User: The target is bacterial dephospho-CoA kinase: MLKVGLTGGIGAGKSEVSRLLDAYGAVIVDADKIAREVVEPGTPGLAAVVAEFGEDVLTPDGSLDRPKLGSVVFADSGRLAALNAIVHPLVGERSAELERLAEESDGAAVVVHDVPLLAENGLAPLYDLVLVVDASPKTQLDRLVRLRGMTEDDASARMAAQASREERLALADIVIGNDGPVEELEARVREVWDELRRRADEA
The starting antibody Fv is: VH: EVQLVQSGAEVKKPGSSVKVSCKASGYTFTGSTIHWVRQAPGQGLEWIGEIFVERAHTNYNQKFKDRATLTVDKSTSTAYMELSSLRSEDTAVYYCARREFYPGEPYSADIWGQGTLVTVSS VL: DIQMTQSPSSVSASVGDRVTITCKASQGILDNLAWYQQKPGKSPKLLIYAGHKLQSGVPSRFSDSGSGTDFTLTISSLQPEDFATYFCQQTRYLPFTFGGGTKVEIK
Where does it sit?

Model: VH Phe52, His57 and Phe101 cover a hydrophobic patch formed by target Leu123, Pro125 and Leu126. VH Glu54 and Arg55 form salt bridges with target Lys3 and Asp128, while VL reaches target Ala161 and Glu167. Numbering is sequential along each chain, and residues without VH or VL are the target's. All structures are computed, and each effect is estimated from the predicted interface rather than measured.

User: Consider valine in place of VH Phe52, which rests on Pro125 and Leu126. Does it raise, lower or preserve binding?

Model: It lowers predicted binding. No reliable pose emerges, but valine may be too short to cover the patch.

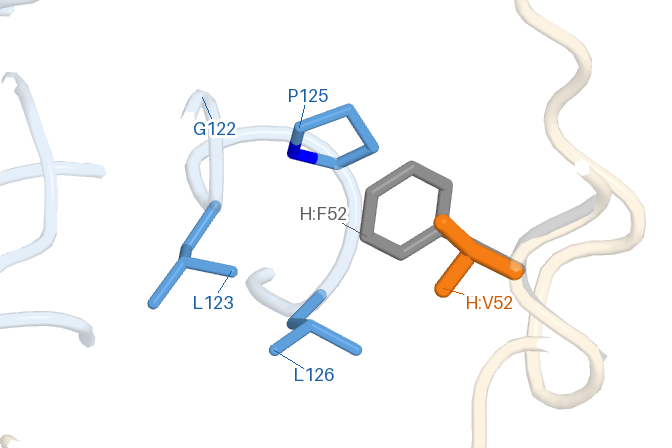
Valine (orange) in place of VH Phe52 (gray), overlaid on the earlier pose beside target Pro125 and Leu126 (blue). Dashes in these pictures mark polar contacts in a single prediction; a bond that most other predictions lack is treated as absent in the text.

User: Will the target be bound less tightly with isoleucine in place of that same VH Phe52?

Model: Yes, less tightly, by prediction. The pose is again uncertain; branching close to the backbone may fit poorly here.

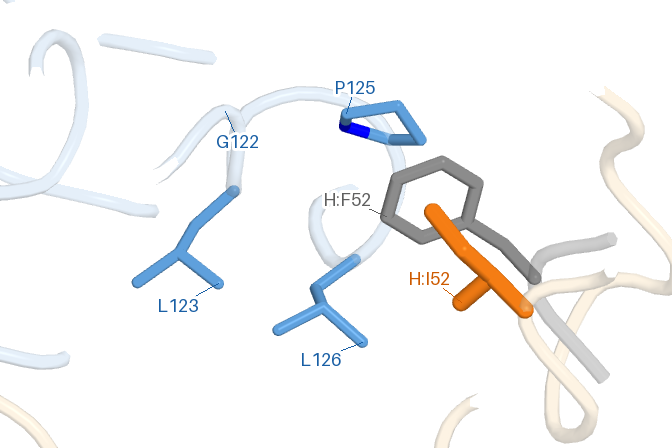
Isoleucine in place of VH Phe52, with target Pro125 and Leu126.

User: Take phenylalanine in place of VH Pro103, aspartate in place of VH Gly104, isoleucine in place of VL Leu30 and serine in place of VL Thr91. The proline meets Val29 and Ser95, and the leucine Ala161 and Gln162; the glycine grazes Asp114 and Pro116, and the threonine Glu120. Would this be a step backward?

Model: Yes, modelled binding worsens. Four mutations and no dependable structure leave the cause open.

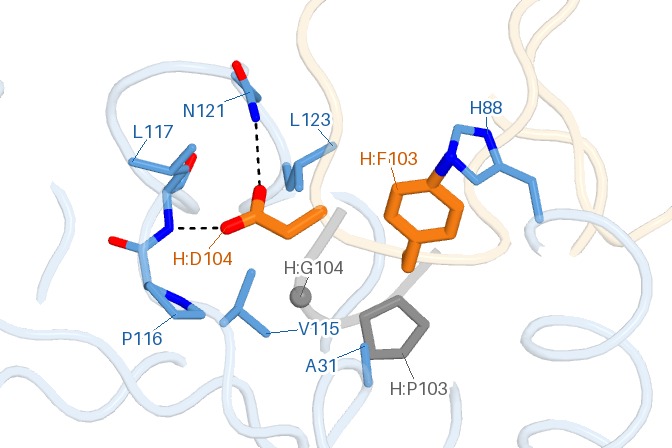
Phenylalanine and aspartate in place of VH Pro103 and Gly104, with target His88, Val115 and Pro116.

User: VH Thr33 skims Leu126, VH Phe52 and His57 touch Pro125, and VH Glu105 meets His88. Is binding worse or better with tryptophan, tyrosine, tryptophan and alanine in their respective places?

Model: Worse, as computed. The contacts cannot be established, though three larger side chains might crowd the patch.

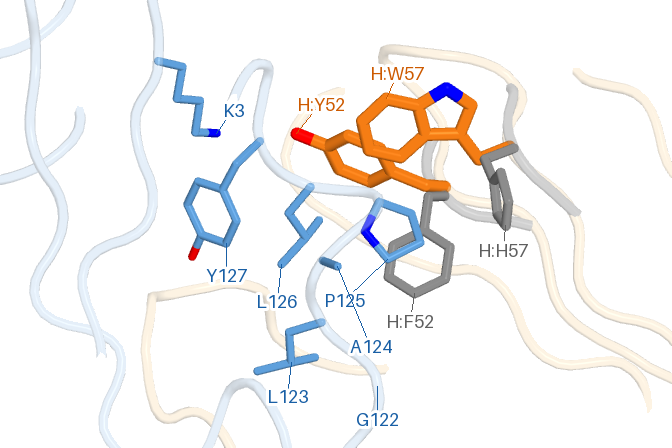
Tryptophan and tyrosine in place of VH His57 and Phe52, overlaid on the earlier pose near target Pro125 and Leu126.

User: Consider lysine in place of VH Arg55, glycine in place of VH Pro106, and phenylalanine in place of both VL Leu30 and Ser56. The arginine pairs with Asp128 and the leucine meets Ala161 and Gln162; the proline brushes Leu117, and the serine Ala81 and Ala85. What happens to binding?

Model: It is predicted to fall, so the starting design remains the current lead. There is no trustworthy pose to explain why.

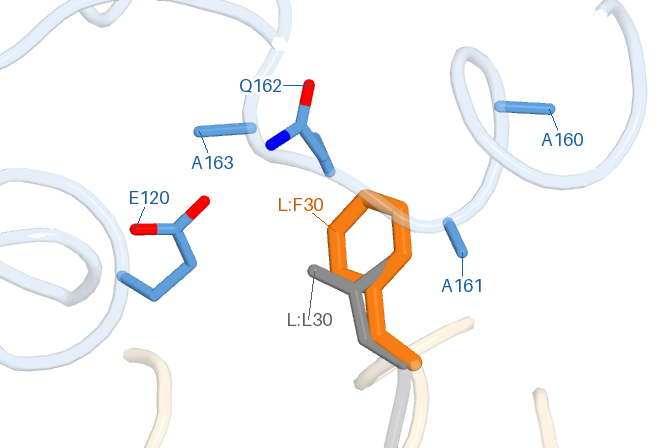
Phenylalanine in place of VL Leu30, overlaid on the earlier pose near target Ala161 and Gln162.

User: Will the target be held less tightly with asparagine in place of VH Gly104, which grazes Asp114 and Pro116 from CDR-H3?

Model: No, far more tightly in the prediction, and this variant becomes the current lead. The asparagine hydrogen-bonds to Asp32 and lies against Pro116. VH Pro103 gains contact with Val115, while VL Asn32 and Arg92 bond to the backbones of target Glu120 and Ala119. Replacing flexible glycine with a small polar side chain may help seat the whole loop.

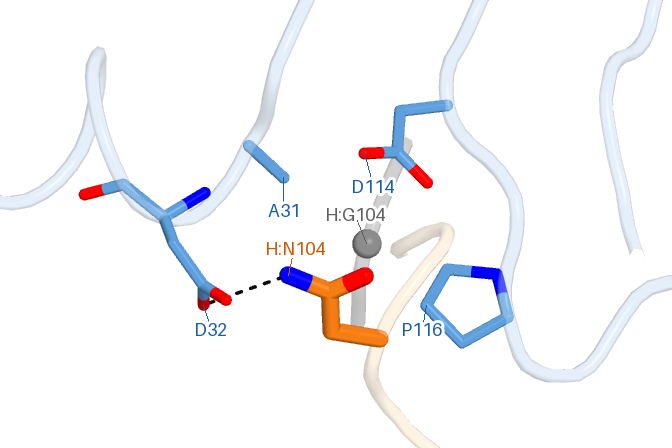
Asparagine in place of VH Gly104, with target Asp32, Asp114 and Pro116.

User: Would leucine in place of VH Phe101, which covers Leu123 and Leu126, be a step backward?

Model: No, a predicted step forward, and it joins the current lead. Leucine keeps the Leu126 contact, although VH Asn104 eases off Pro116. The contacts alone do not explain the gain.

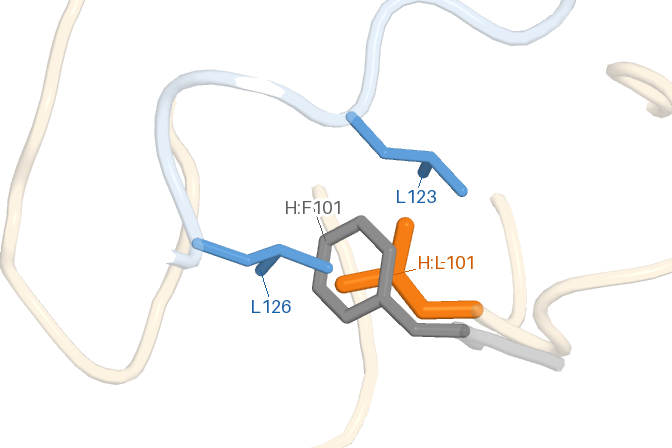
Leucine in place of VH Phe101, with target Leu123 and Leu126.

User: Take serine in place of VH Thr33, leucine in place of VH Phe52, glycine in place of VH Tyr107 and tryptophan in place of VL Phe96. VH Phe52 covers Pro125 and Leu126, the tyrosine now only brushes Asn121, and the others make no consistent contact. Is binding worse or better?

Model: Better, as modelled, and all four mutations enter the current lead. VH Leu52 holds both patch contacts, the glycine still brushes Asn121, and the serine and tryptophan stay off the target. VH Leu101 reaches Leu123, VH Tyr102 hydrogen-bonds to His88, and VH Glu54 regains its bridge to Lys3, though some other contacts lapse. Leucine, branching farther out than isoleucine, may suit the patch, but no single mutation can take the credit.

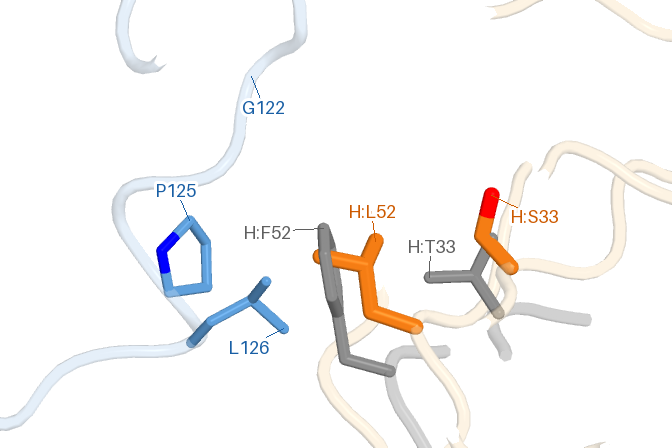
Leucine and serine in place of VH Phe52 and Thr33, with target Pro125 and Leu126.

User: Consider leucine in place of VH Pro103, which now touches Val115 and shares a backbone hydrogen bond with Leu117. Does it raise, lower or preserve binding?

Model: It lowers computed binding. Leucine trades those contacts for His88, and VH Tyr102 loses its hydrogen bond to that histidine. Proline's ring probably holds the backbone in a suitable shape.

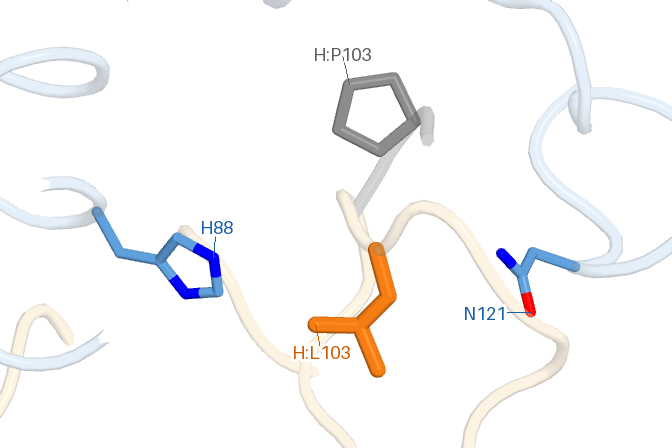
Leucine in place of VH Pro103, with the earlier binder overlaid on the new pose near target His88 and Asn121.

User: Suppose that mutation comes with serine in place of VH Gly107, lysine in place of VL Leu30 and glycine in place of VL Tyr93. Those residues respectively brush Asn121, touch Ala161 and hydrogen-bond to Glu167. Will the target be bound less tightly?

Model: Yes, weaker binding is expected. Serine hydrogen-bonds to Asn121 and lysine to the backbones of Ala160 and Gln162, but the bonds from the proline and tyrosine disappear, and VH Tyr102 leaves His88. The new bonds apparently cannot compensate.

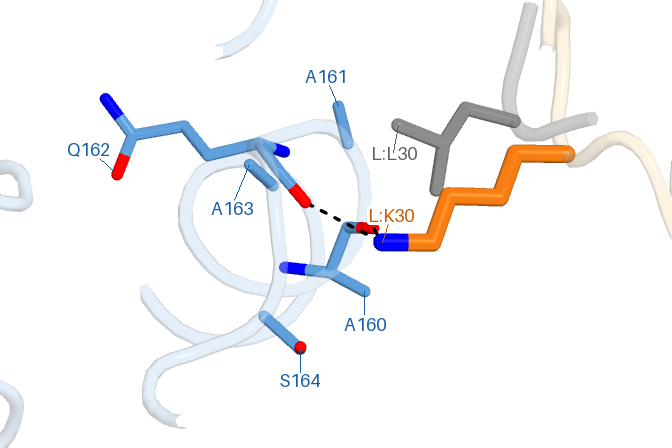
Lysine in place of VL Leu30, with target Ala160, Ala161 and Gln162.

User: Would glutamine in place of VH Leu52, which lies against Pro125 and Leu126, be a step backward?

Model: Yes, predicted binding worsens greatly. Glutamine still touches Leu126 and bonds to the Pro125 backbone, but the pose shifts, separating VH Glu54 from Lys3 and VH Arg55 from Leu126 and Tyr127. A polar amide seems a poor match for this hydrophobic surface.

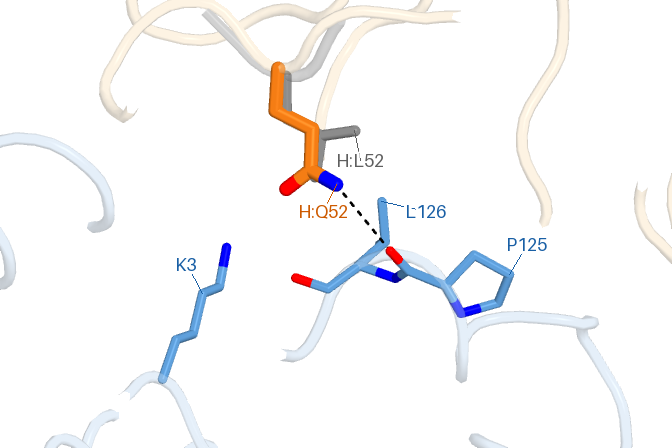
Glutamine in place of VH Leu52, with the earlier binder overlaid on the new pose near target Lys3, Pro125 and Leu126.

User: Take aspartate in place of both VH Ala56 and Asn104, isoleucine in place of VH Ala109 and histidine in place of VL Tyr93. The alanines lack lasting contacts, the asparagine engages Asp32 and Pro116, and the tyrosine bonds to Glu167. Is binding worse or better?

Model: Neither; predicted binding is about the same, and the current lead stays. VH Asp104 keeps Pro116 but loses the Asp32 bond, the histidine only skims Glu167, and the other two remain off the target. Those hydrogen bonds may be dispensable, unless other changes offset their loss.

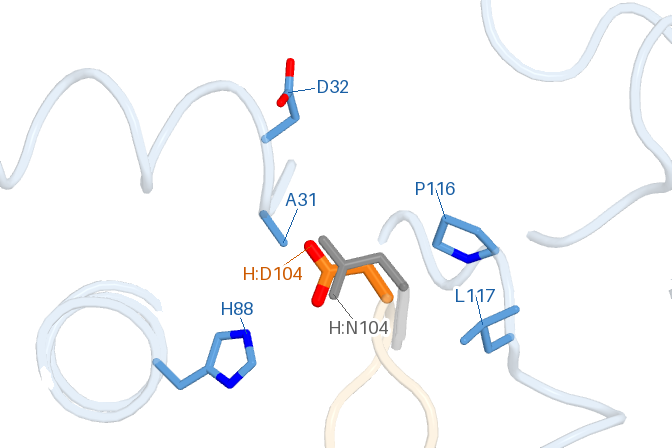
Aspartate in place of VH Asn104, with target Asp32 and Pro116.

User: Consider serine in place of VH Leu52, leucine in place of VH Arg99, methionine in place of VL Leu30 and aspartate in place of VL Arg92. The originals respectively cover the patch, bond to the Asn121 backbone, touch Ala161 and pair with Glu167. Does binding rise, fall or hold?

Model: It falls sharply in the prediction, with no credible pose. Lost hydrophobic cover and an acid facing Glu167 are plausible causes, but neither is isolated.

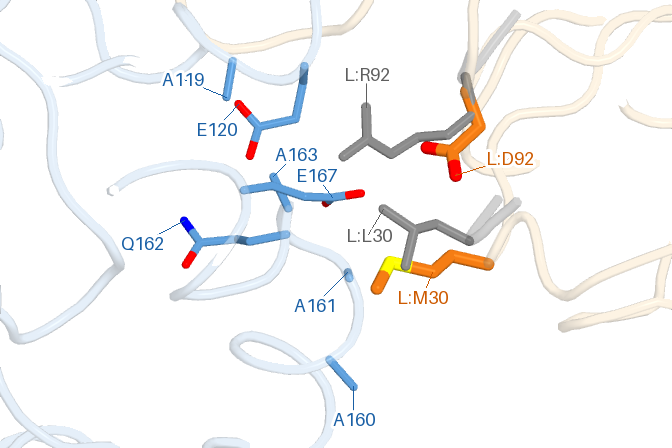
Methionine and aspartate in place of VL Leu30 and Arg92, overlaid on the earlier pose near target Ala161, Ala163 and Glu167.

User: Will the target be bound less tightly with lysine in place of VH Pro106, which lightly contacts Leu117 and Asn121?

Model: No, about equally tightly, as computed, so the current lead stands. Lysine grazes the same residues plus Ala161, suggesting that this position carries little of the interface.

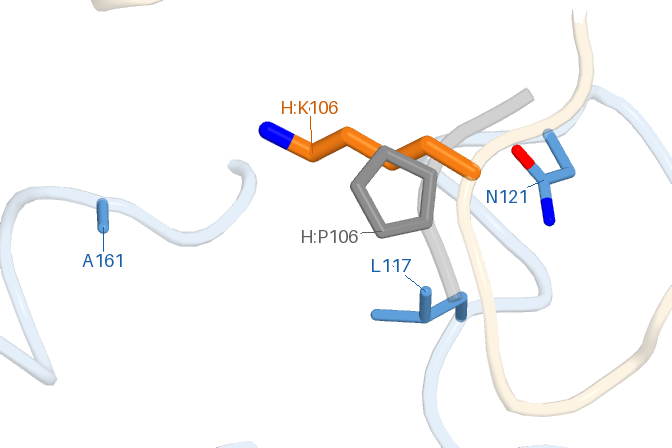
Lysine in place of VH Pro106, with target Leu117, Asn121 and Ala161.

User: Which design is best overall?

Model: The current lead, predicted to bind far better than the start: VH: EVQLVQSGAEVKKPGSSVKVSCKASGYTFTGSSIHWVRQAPGQGLEWIGEILVERAHTNYNQKFKDRATLTVDKSTSTAYMELSSLRSEDTAVYYCARRELYPNEPGSADIWGQGTLVTVSS VL: DIQMTQSPSSVSASVGDRVTITCKASQGILDNLAWYQQKPGKSPKLLIYAGHKLQSGVPSRFSDSGSGTDFTLTISSLQPEDFATYFCQQTRYLPWTFGGGTKVEIK
It carries VH Ser33, Leu52, Leu101, Asn104 and Gly107, plus VL Trp96.

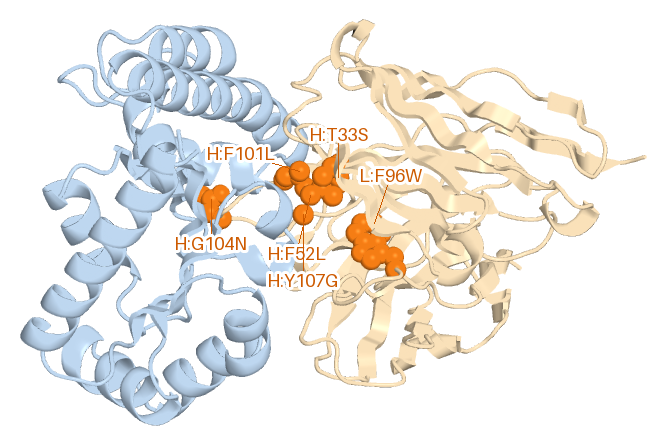
The final complex, with the target pale blue, the binder pale orange and side chains that differ from the start as orange spheres.

User: What does this target want from a binder?

Model: The predictions favor leucines at VH 52 and 101 over target Leu123, Pro125 and Leu126. In CDR-H3 they favor proline at VH 103 beside Val115 and Leu117, and a small polar side chain such as asparagine rather than glycine at VH 104. The preferred interface also keeps VH Tyr102 against His88, and pairs VH Glu54 with Lys3, VH Arg55 with Asp128 and VL Arg92 with Glu167, though none of these is tested alone.

They disfavor polar or beta-branched residues at VH 52, bulky replacements for VH Pro103 and, less certainly, an acid at VL 92. Extra hydrogen bonds are not expected to help when they come at the cost of the surrounding fit.